# Designing a nanobody against YloU, substitution by substitution

The surface this nanobody covers on YloU, a putative alkaline shock family protein from Actinomycetes, is formed mainly by two helices and a neighboring loop and strand. It mixes small and nonpolar side chains with several arginines. All structures here are computed, so every change in binding is a prediction rather than a measurement.

The target sequence: MGDEPTAADLVASAARSVPGVRDLHGGAMGEVATYLPGRRVAGVRVQDHRCSVHVVIDWEAGIAETAERVRAAVRPLVDGPVDVTVEDIADPAPAQDATGA

The starting nanobody: QVQLVESGGGSVQAGGSLRLSCAASGQTSSIISMGWFRQAPGKEREGVAALITVVGITYYADSVKGRFTVSLDNAKNTVYLQMNSLKPEDTALYYCAALLIGGRGGWTPGGMDYWGQGTQVTVSA

Residues are numbered sequentially along each chain, without an antibody numbering scheme. At the start, the binder's CDR1 loop meets the first helix at target Ser13 and Ser17, while CDR2 reaches the other at Ala73, Pro76 and Leu77. CDR3 stretches from target Pro5 to Asp23, passing Arg16. Every substitution is in the binder, and each mutant is built from and compared with the best design so far.

1. With aspartate in place of Gly105 and valine in place of Gly106, predicted affinity falls sharply. These CDR3 glycines use their backbones to hydrogen-bond with the target, Gly105 with Arg16 and Asp23, and Gly106 with Arg22. The mutant has no reliable modelled placement. Added side chains may crowd the loop or restrict its shape, but the two effects cannot be separated.

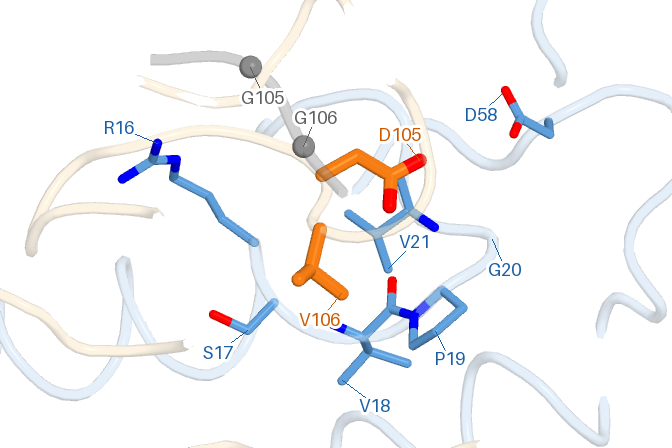
Aspartate at 105 and valine at 106, overlaid on the earlier pose near target Arg16 to Val21, with old side chains gray, new ones orange and target residues blue. Dashes in these pictures mark polar contacts in a single prediction; the text goes by what most predictions agree on, which may be fewer bonds.

2. Serine in place of Asp113, in CDR3, is predicted to improve binding. The aspartate forms a salt bridge with target Arg16, whereas the serine makes no lasting contact, so the contacts do not explain the gain. A salt bridge is not automatically an asset, since pairing charges costs them some of their surrounding water. Ser113 is carried forward.

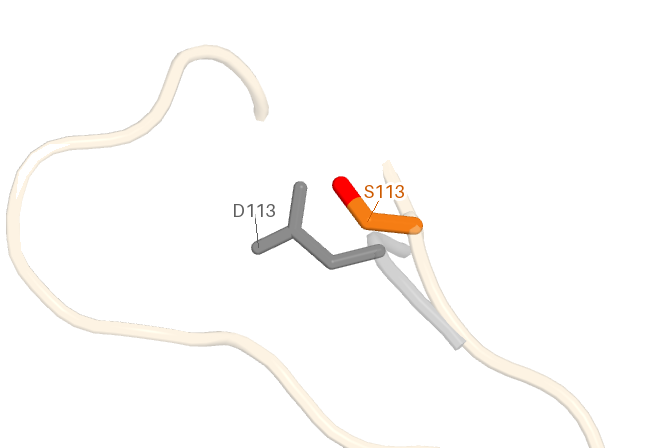
Serine in place of Asp113, with the old binder overlaid on the new pose and no target residue near enough to draw.

3. Asparagine in place of Gly105 is expected to reduce affinity. Glycine's backbone hydrogen bonds to target Arg16 and Asp23 give way to a glancing contact with Arg16. The binder shifts, and its Leu100 and Gly106 lose their backbone bonds to target Arg16 and Arg22. This bend in CDR3 probably needs glycine's flexibility, which would also fit the first mutant.

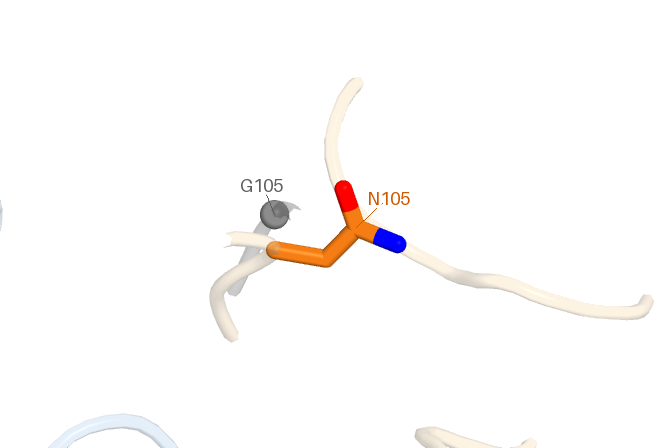
Asparagine in place of Gly105, with the old binder overlaid on the new pose and no target residue in view.

4. The mutant with leucine in place of Ile32 is predicted to bind far more weakly. Isoleucine in CDR1 rests against target Ser13, while the leucine version yields no trustworthy complex. The two side chains are equally large and nonpolar but branch at different carbons, suggesting that shape matters here.

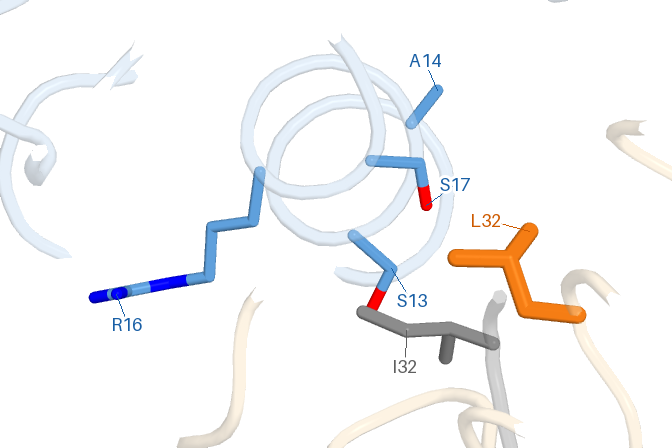
Leucine in place of Ile32, beside target Ser13, Ala14, Arg16 and Ser17.

5. Tyrosine in place of Val55, in CDR2, leaves predicted affinity about the same. Valine lies against target Pro76 and Leu77, and tyrosine keeps only Leu77. Elsewhere, binder Thr108 meets target Val21, while binder Glu44 approaches the like-charged target Glu60. The site seems to have room for a ring without rewarding it, and valine stays.

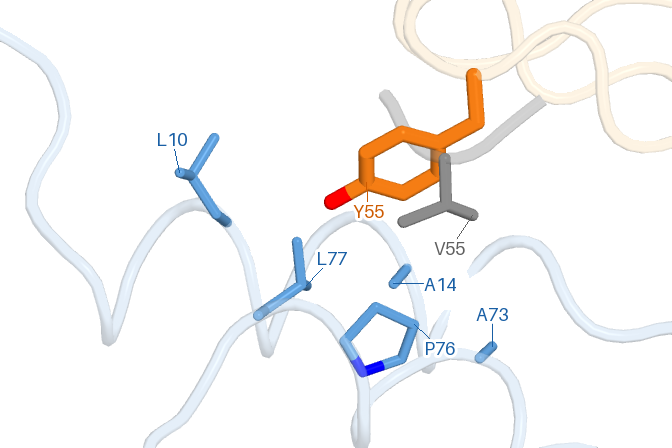
Tyrosine in place of Val55, near target Ala73, Pro76 and Leu77.

6. Predicted affinity rises with methionine in place of Gly102. The glycine only grazes target Arg16, but methionine's long, flexible side chain reaches Pro5 and Asp9. Next to it, binder Ile101 gains contact with target Leu10 and a backbone hydrogen bond to Arg16. The added packing plausibly outweighs the loss of backbone bonds from binder Gly105 to target Asp23 and from Gly106 to Arg22. Met102 joins Ser113 in the best design so far.

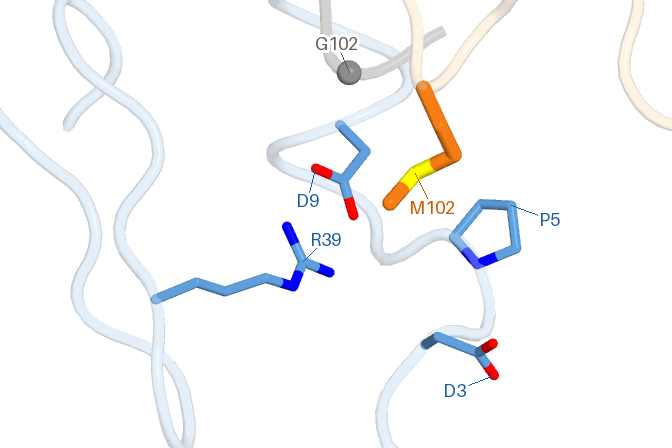
Methionine in place of Gly102, with target Asp3, Pro5, Asp9 and Arg39.

7. Threonine in place of Val55, together with serine in place of Gly106, is expected to enhance affinity. Threonine, shaped much like valine, preserves the contacts with target Pro76 and Leu77. Serine settles against target Arg22, where glycine was by now only brushing Arg16. Meanwhile Arg16 loses its packing with binder Leu99 and its hydrogen bonds to the backbones of Ile101 and Gly103. The Arg22 contact may help, but neither substitution can be credited alone. Both are kept.

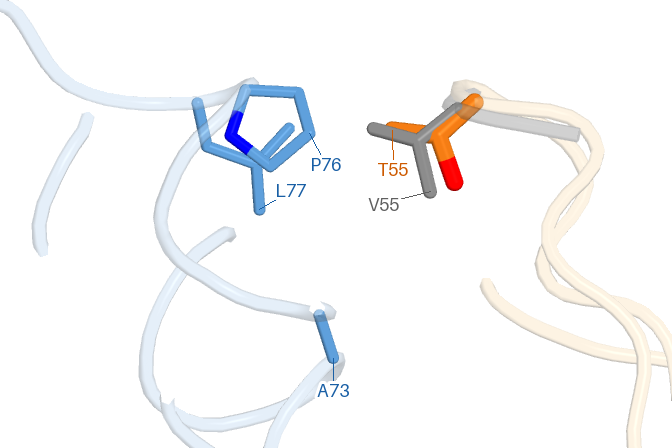
Threonine in place of Val55, beside target Ala73, Pro76 and Leu77.

8. Tyrosine in place of Gly103 is predicted to impair binding. Like the glycine, it makes only marginal contact with target Arg16, so the ring finds no real partner. Binder Leu99 regains Arg16 and the Met102 backbone bonds to target Ser13, but Ile101 loses target Asp9. The bulk may be rearranging CDR3 for little return.

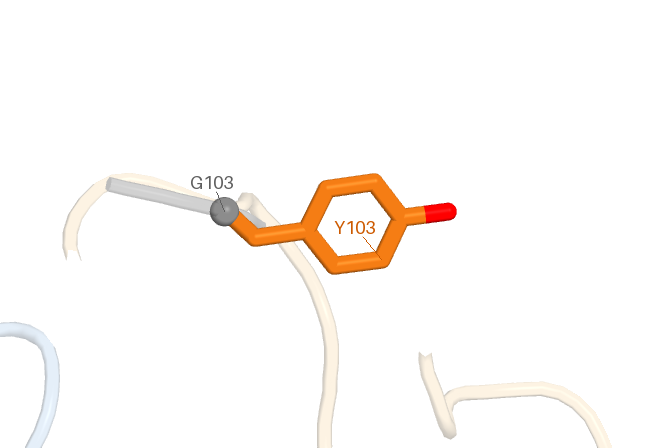
Tyrosine in place of Gly103, with no target residue close enough to show.

9. Serine in place of Trp107 and tyrosine in place of Pro109 make predicted affinity fall steeply. The tryptophan covers target Pro19 and shares a backbone-to-backbone hydrogen bond with Arg16, while the proline has no persistent target contact. No dependable pose emerges for the mutant. Losing the ring's packing is a likely cause, though removing a proline could also unsettle CDR3.

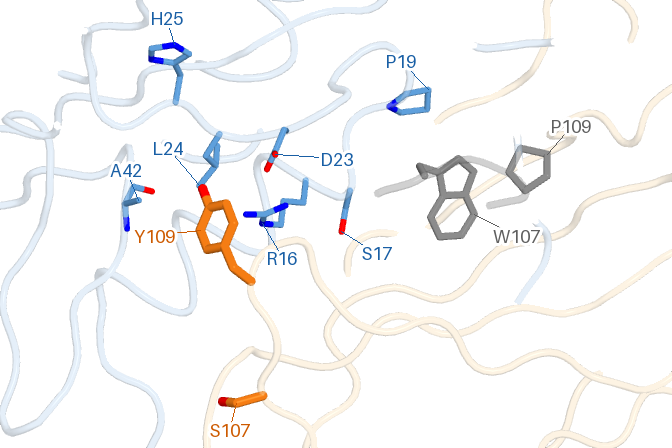
Serine at 107 and tyrosine at 109, overlaid on the earlier pose near target Arg16, Ser17, Pro19 and Asp23.

10. Tryptophan in place of Ile52 is expected to reduce affinity greatly. This CDR2 isoleucine fits against target Ala14 and Ser17, and with tryptophan the binder's position becomes uncertain. Such small target residues let the binder come close to the helix, probably leaving too little room for a double ring.

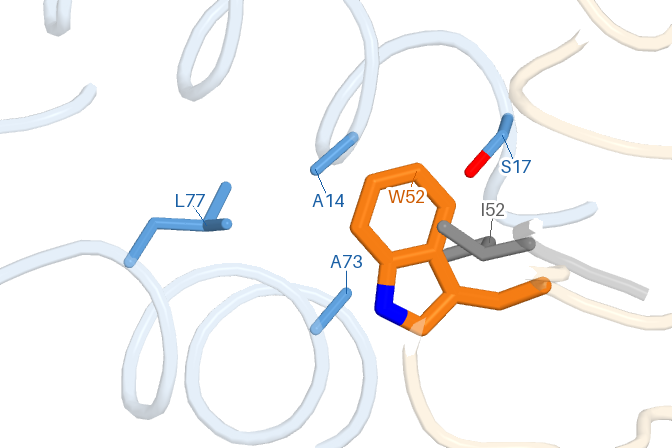
Tryptophan in place of Ile52, among target Ala14, Ser17, Ala73 and Leu77.

11. With asparagine in place of Ile32, the nanobody is predicted to bind more weakly. Asparagine retains the packing on target Ser13 and adds hydrogen bonds to the Ser13 backbone and to both serines, Ser13 and Ser17. Binder Ile101, however, loses target Asp9. The new bonds may merely replace those made with water, while isoleucine's particular nonpolar fit is given up.

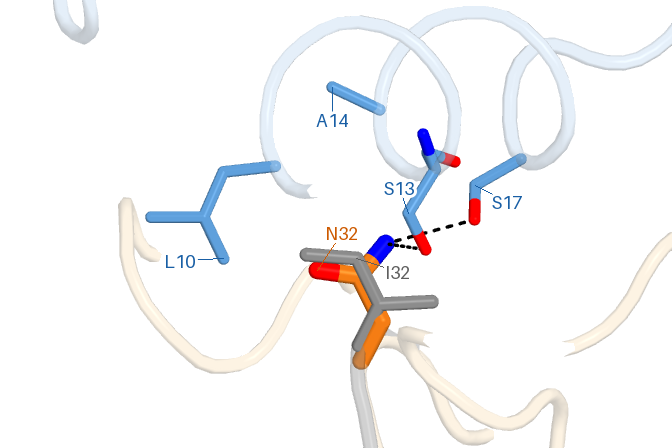
Asparagine in place of Ile32, facing target Leu10, Ser13, Ala14 and Ser17.

12. Leucine in place of Ile57, paired with leucine in place of Ser106, is predicted to impair binding severely. In CDR2, Leu57 presses on target Ala72 and Ala73, which the isoleucine only skims. Leu106 adds target Arg16 to the serine's contact with Arg22, and binder Trp107 picks up target Ser17. This fuller packing does not explain the loss, and either leucine could be responsible.

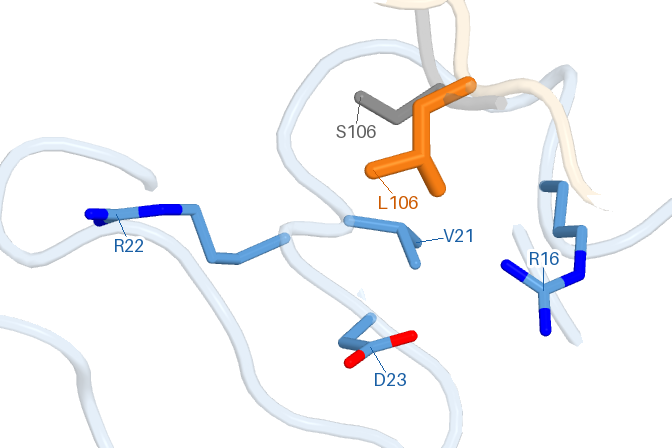
Leucine in place of Ser106, near target Arg16, Val21, Arg22 and Asp23.

13. Predicted affinity falls a long way with isoleucine in place of Thr55 and leucine in place of Gly103. Isoleucine adds target Ala73 to the existing Pro76 and Leu77 contacts. Leucine, like glycine, scarcely reaches target Arg16. Binder Leu99 regains Arg16, but Arg104 loses its backbone hydrogen bond to it. Given the earlier tyrosine result, bulk at 103 is suspect, although this pair does not isolate it.

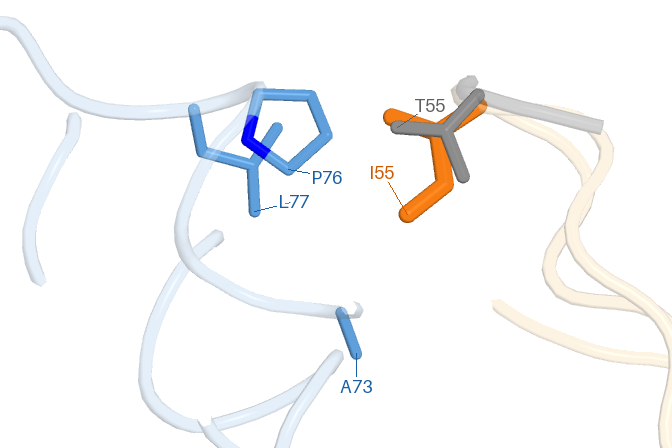
Isoleucine in place of Thr55, beside target Ala73, Pro76 and Leu77.

14. Glutamine in place of both Ile32 and Ser106 is expected to reduce affinity substantially. Gln32 keeps the packing on target Ser13, extends it to Ala14, and hydrogen-bonds to Ser13 and the Leu10 backbone. Gln106 trades serine's packing on target Arg22 for faint contacts with Arg16, Val21 and Arg22. A poorer fit at either position could contribute, and again extra hydrogen bonds come without a net gain.

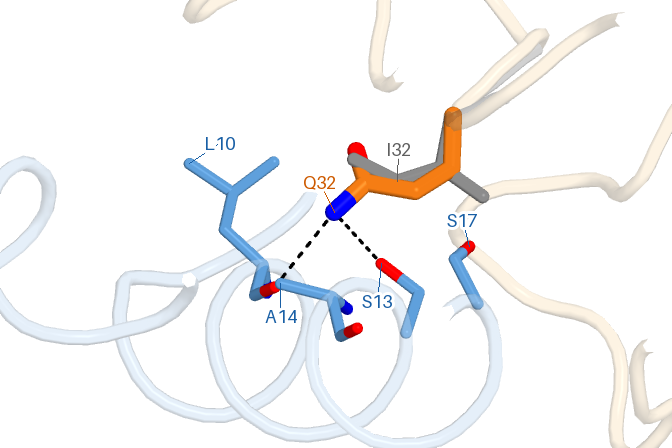
Glutamine in place of Ile32, facing target Leu10, Ser13, Ala14 and Ser17.

15. A mutant with asparagine in place of Ile32 and tyrosine in place of Ser33 is predicted to bind much more weakly. The original pair packs against target Ser13 and hydrogen-bonds to Ser17, respectively, and the new pair gives no convincing placement. Asn32 alone does less harm, so the tyrosine appears to deepen the loss, perhaps by forcing a ring into a space suited to serine.

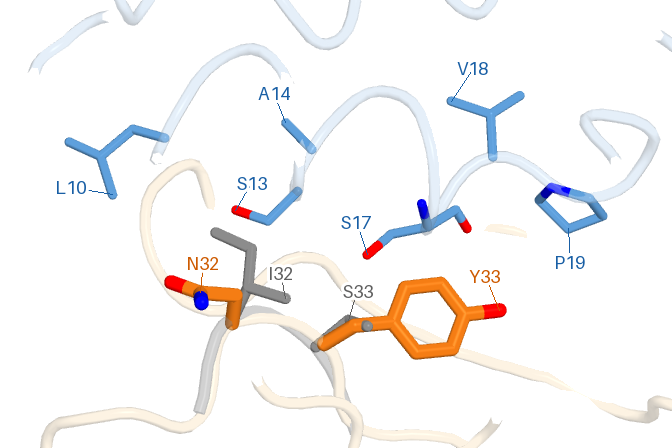
Asparagine at 32 and tyrosine at 33, overlaid on the earlier pose near target Ser13, Ala14, Ser17 and Pro19.

16. With glutamate in place of Ile52, predicted affinity falls heavily. Isoleucine's packing on target Ala14 and Ser17 gives way to an unresolved binding arrangement. Neither target residue can balance a buried negative charge. Together with the tryptophan result, this suggests a need for a nonpolar side chain of moderate size.

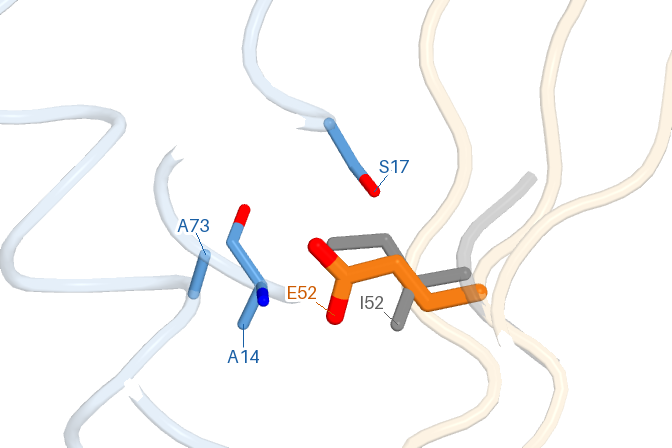
Glutamate in place of Ile52, near target Ala14, Ser17 and Ala73.

The best design overall is mutant 7, which carries Thr55, Met102, Ser106 and Ser113. It is predicted to bind far more tightly than the starting nanobody, and its interface is modelled with confidence.

Its sequence: QVQLVESGGGSVQAGGSLRLSCAASGQTSSIISMGWFRQAPGKEREGVAALITVTGITYYADSVKGRFTVSLDNAKNTVYLQMNSLKPEDTALYYCAALLIMGRGSWTPGGMSYWGQGTQVTVSA

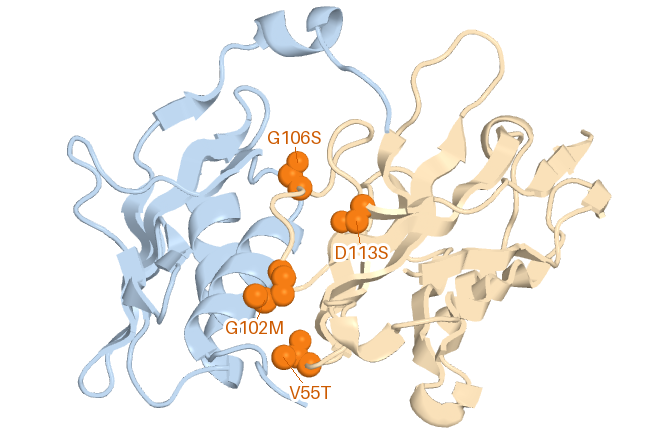
The whole final complex, with the target pale blue, the binder pale orange and side chains that differ from the start as orange spheres.

Against this target, the predictions favor a close fit along the first helix: isoleucine at binder position 32 on target Ser13, isoleucine at 52 on Ala14 and Ser17, and a small hydrogen-bonding serine at 33 facing Ser17. Binder Ile101 covers target Pro5, Asp9 and Leu10, helped by a long, flexible methionine at 102. Position 55, over target Pro76 and Leu77, is more tolerant, and threonine there does well in combination with serine at 106 against target Arg22. Binder Trp107 and Tyr59 both cover target Pro19, though neither is changed on its own.

Target Arg16 is held by the binder's backbone at 104 and 107, and the predictions prefer serine at 113 to a salt-bridging aspartate. They argue against replacing the glycines at 103 and 105 with large or amide side chains, against bulk or negative charge at 52, and against trading Ile32 for leucine or for extra hydrogen bonds. Larger residues at 106 also warrant caution, although they appear only in double mutants.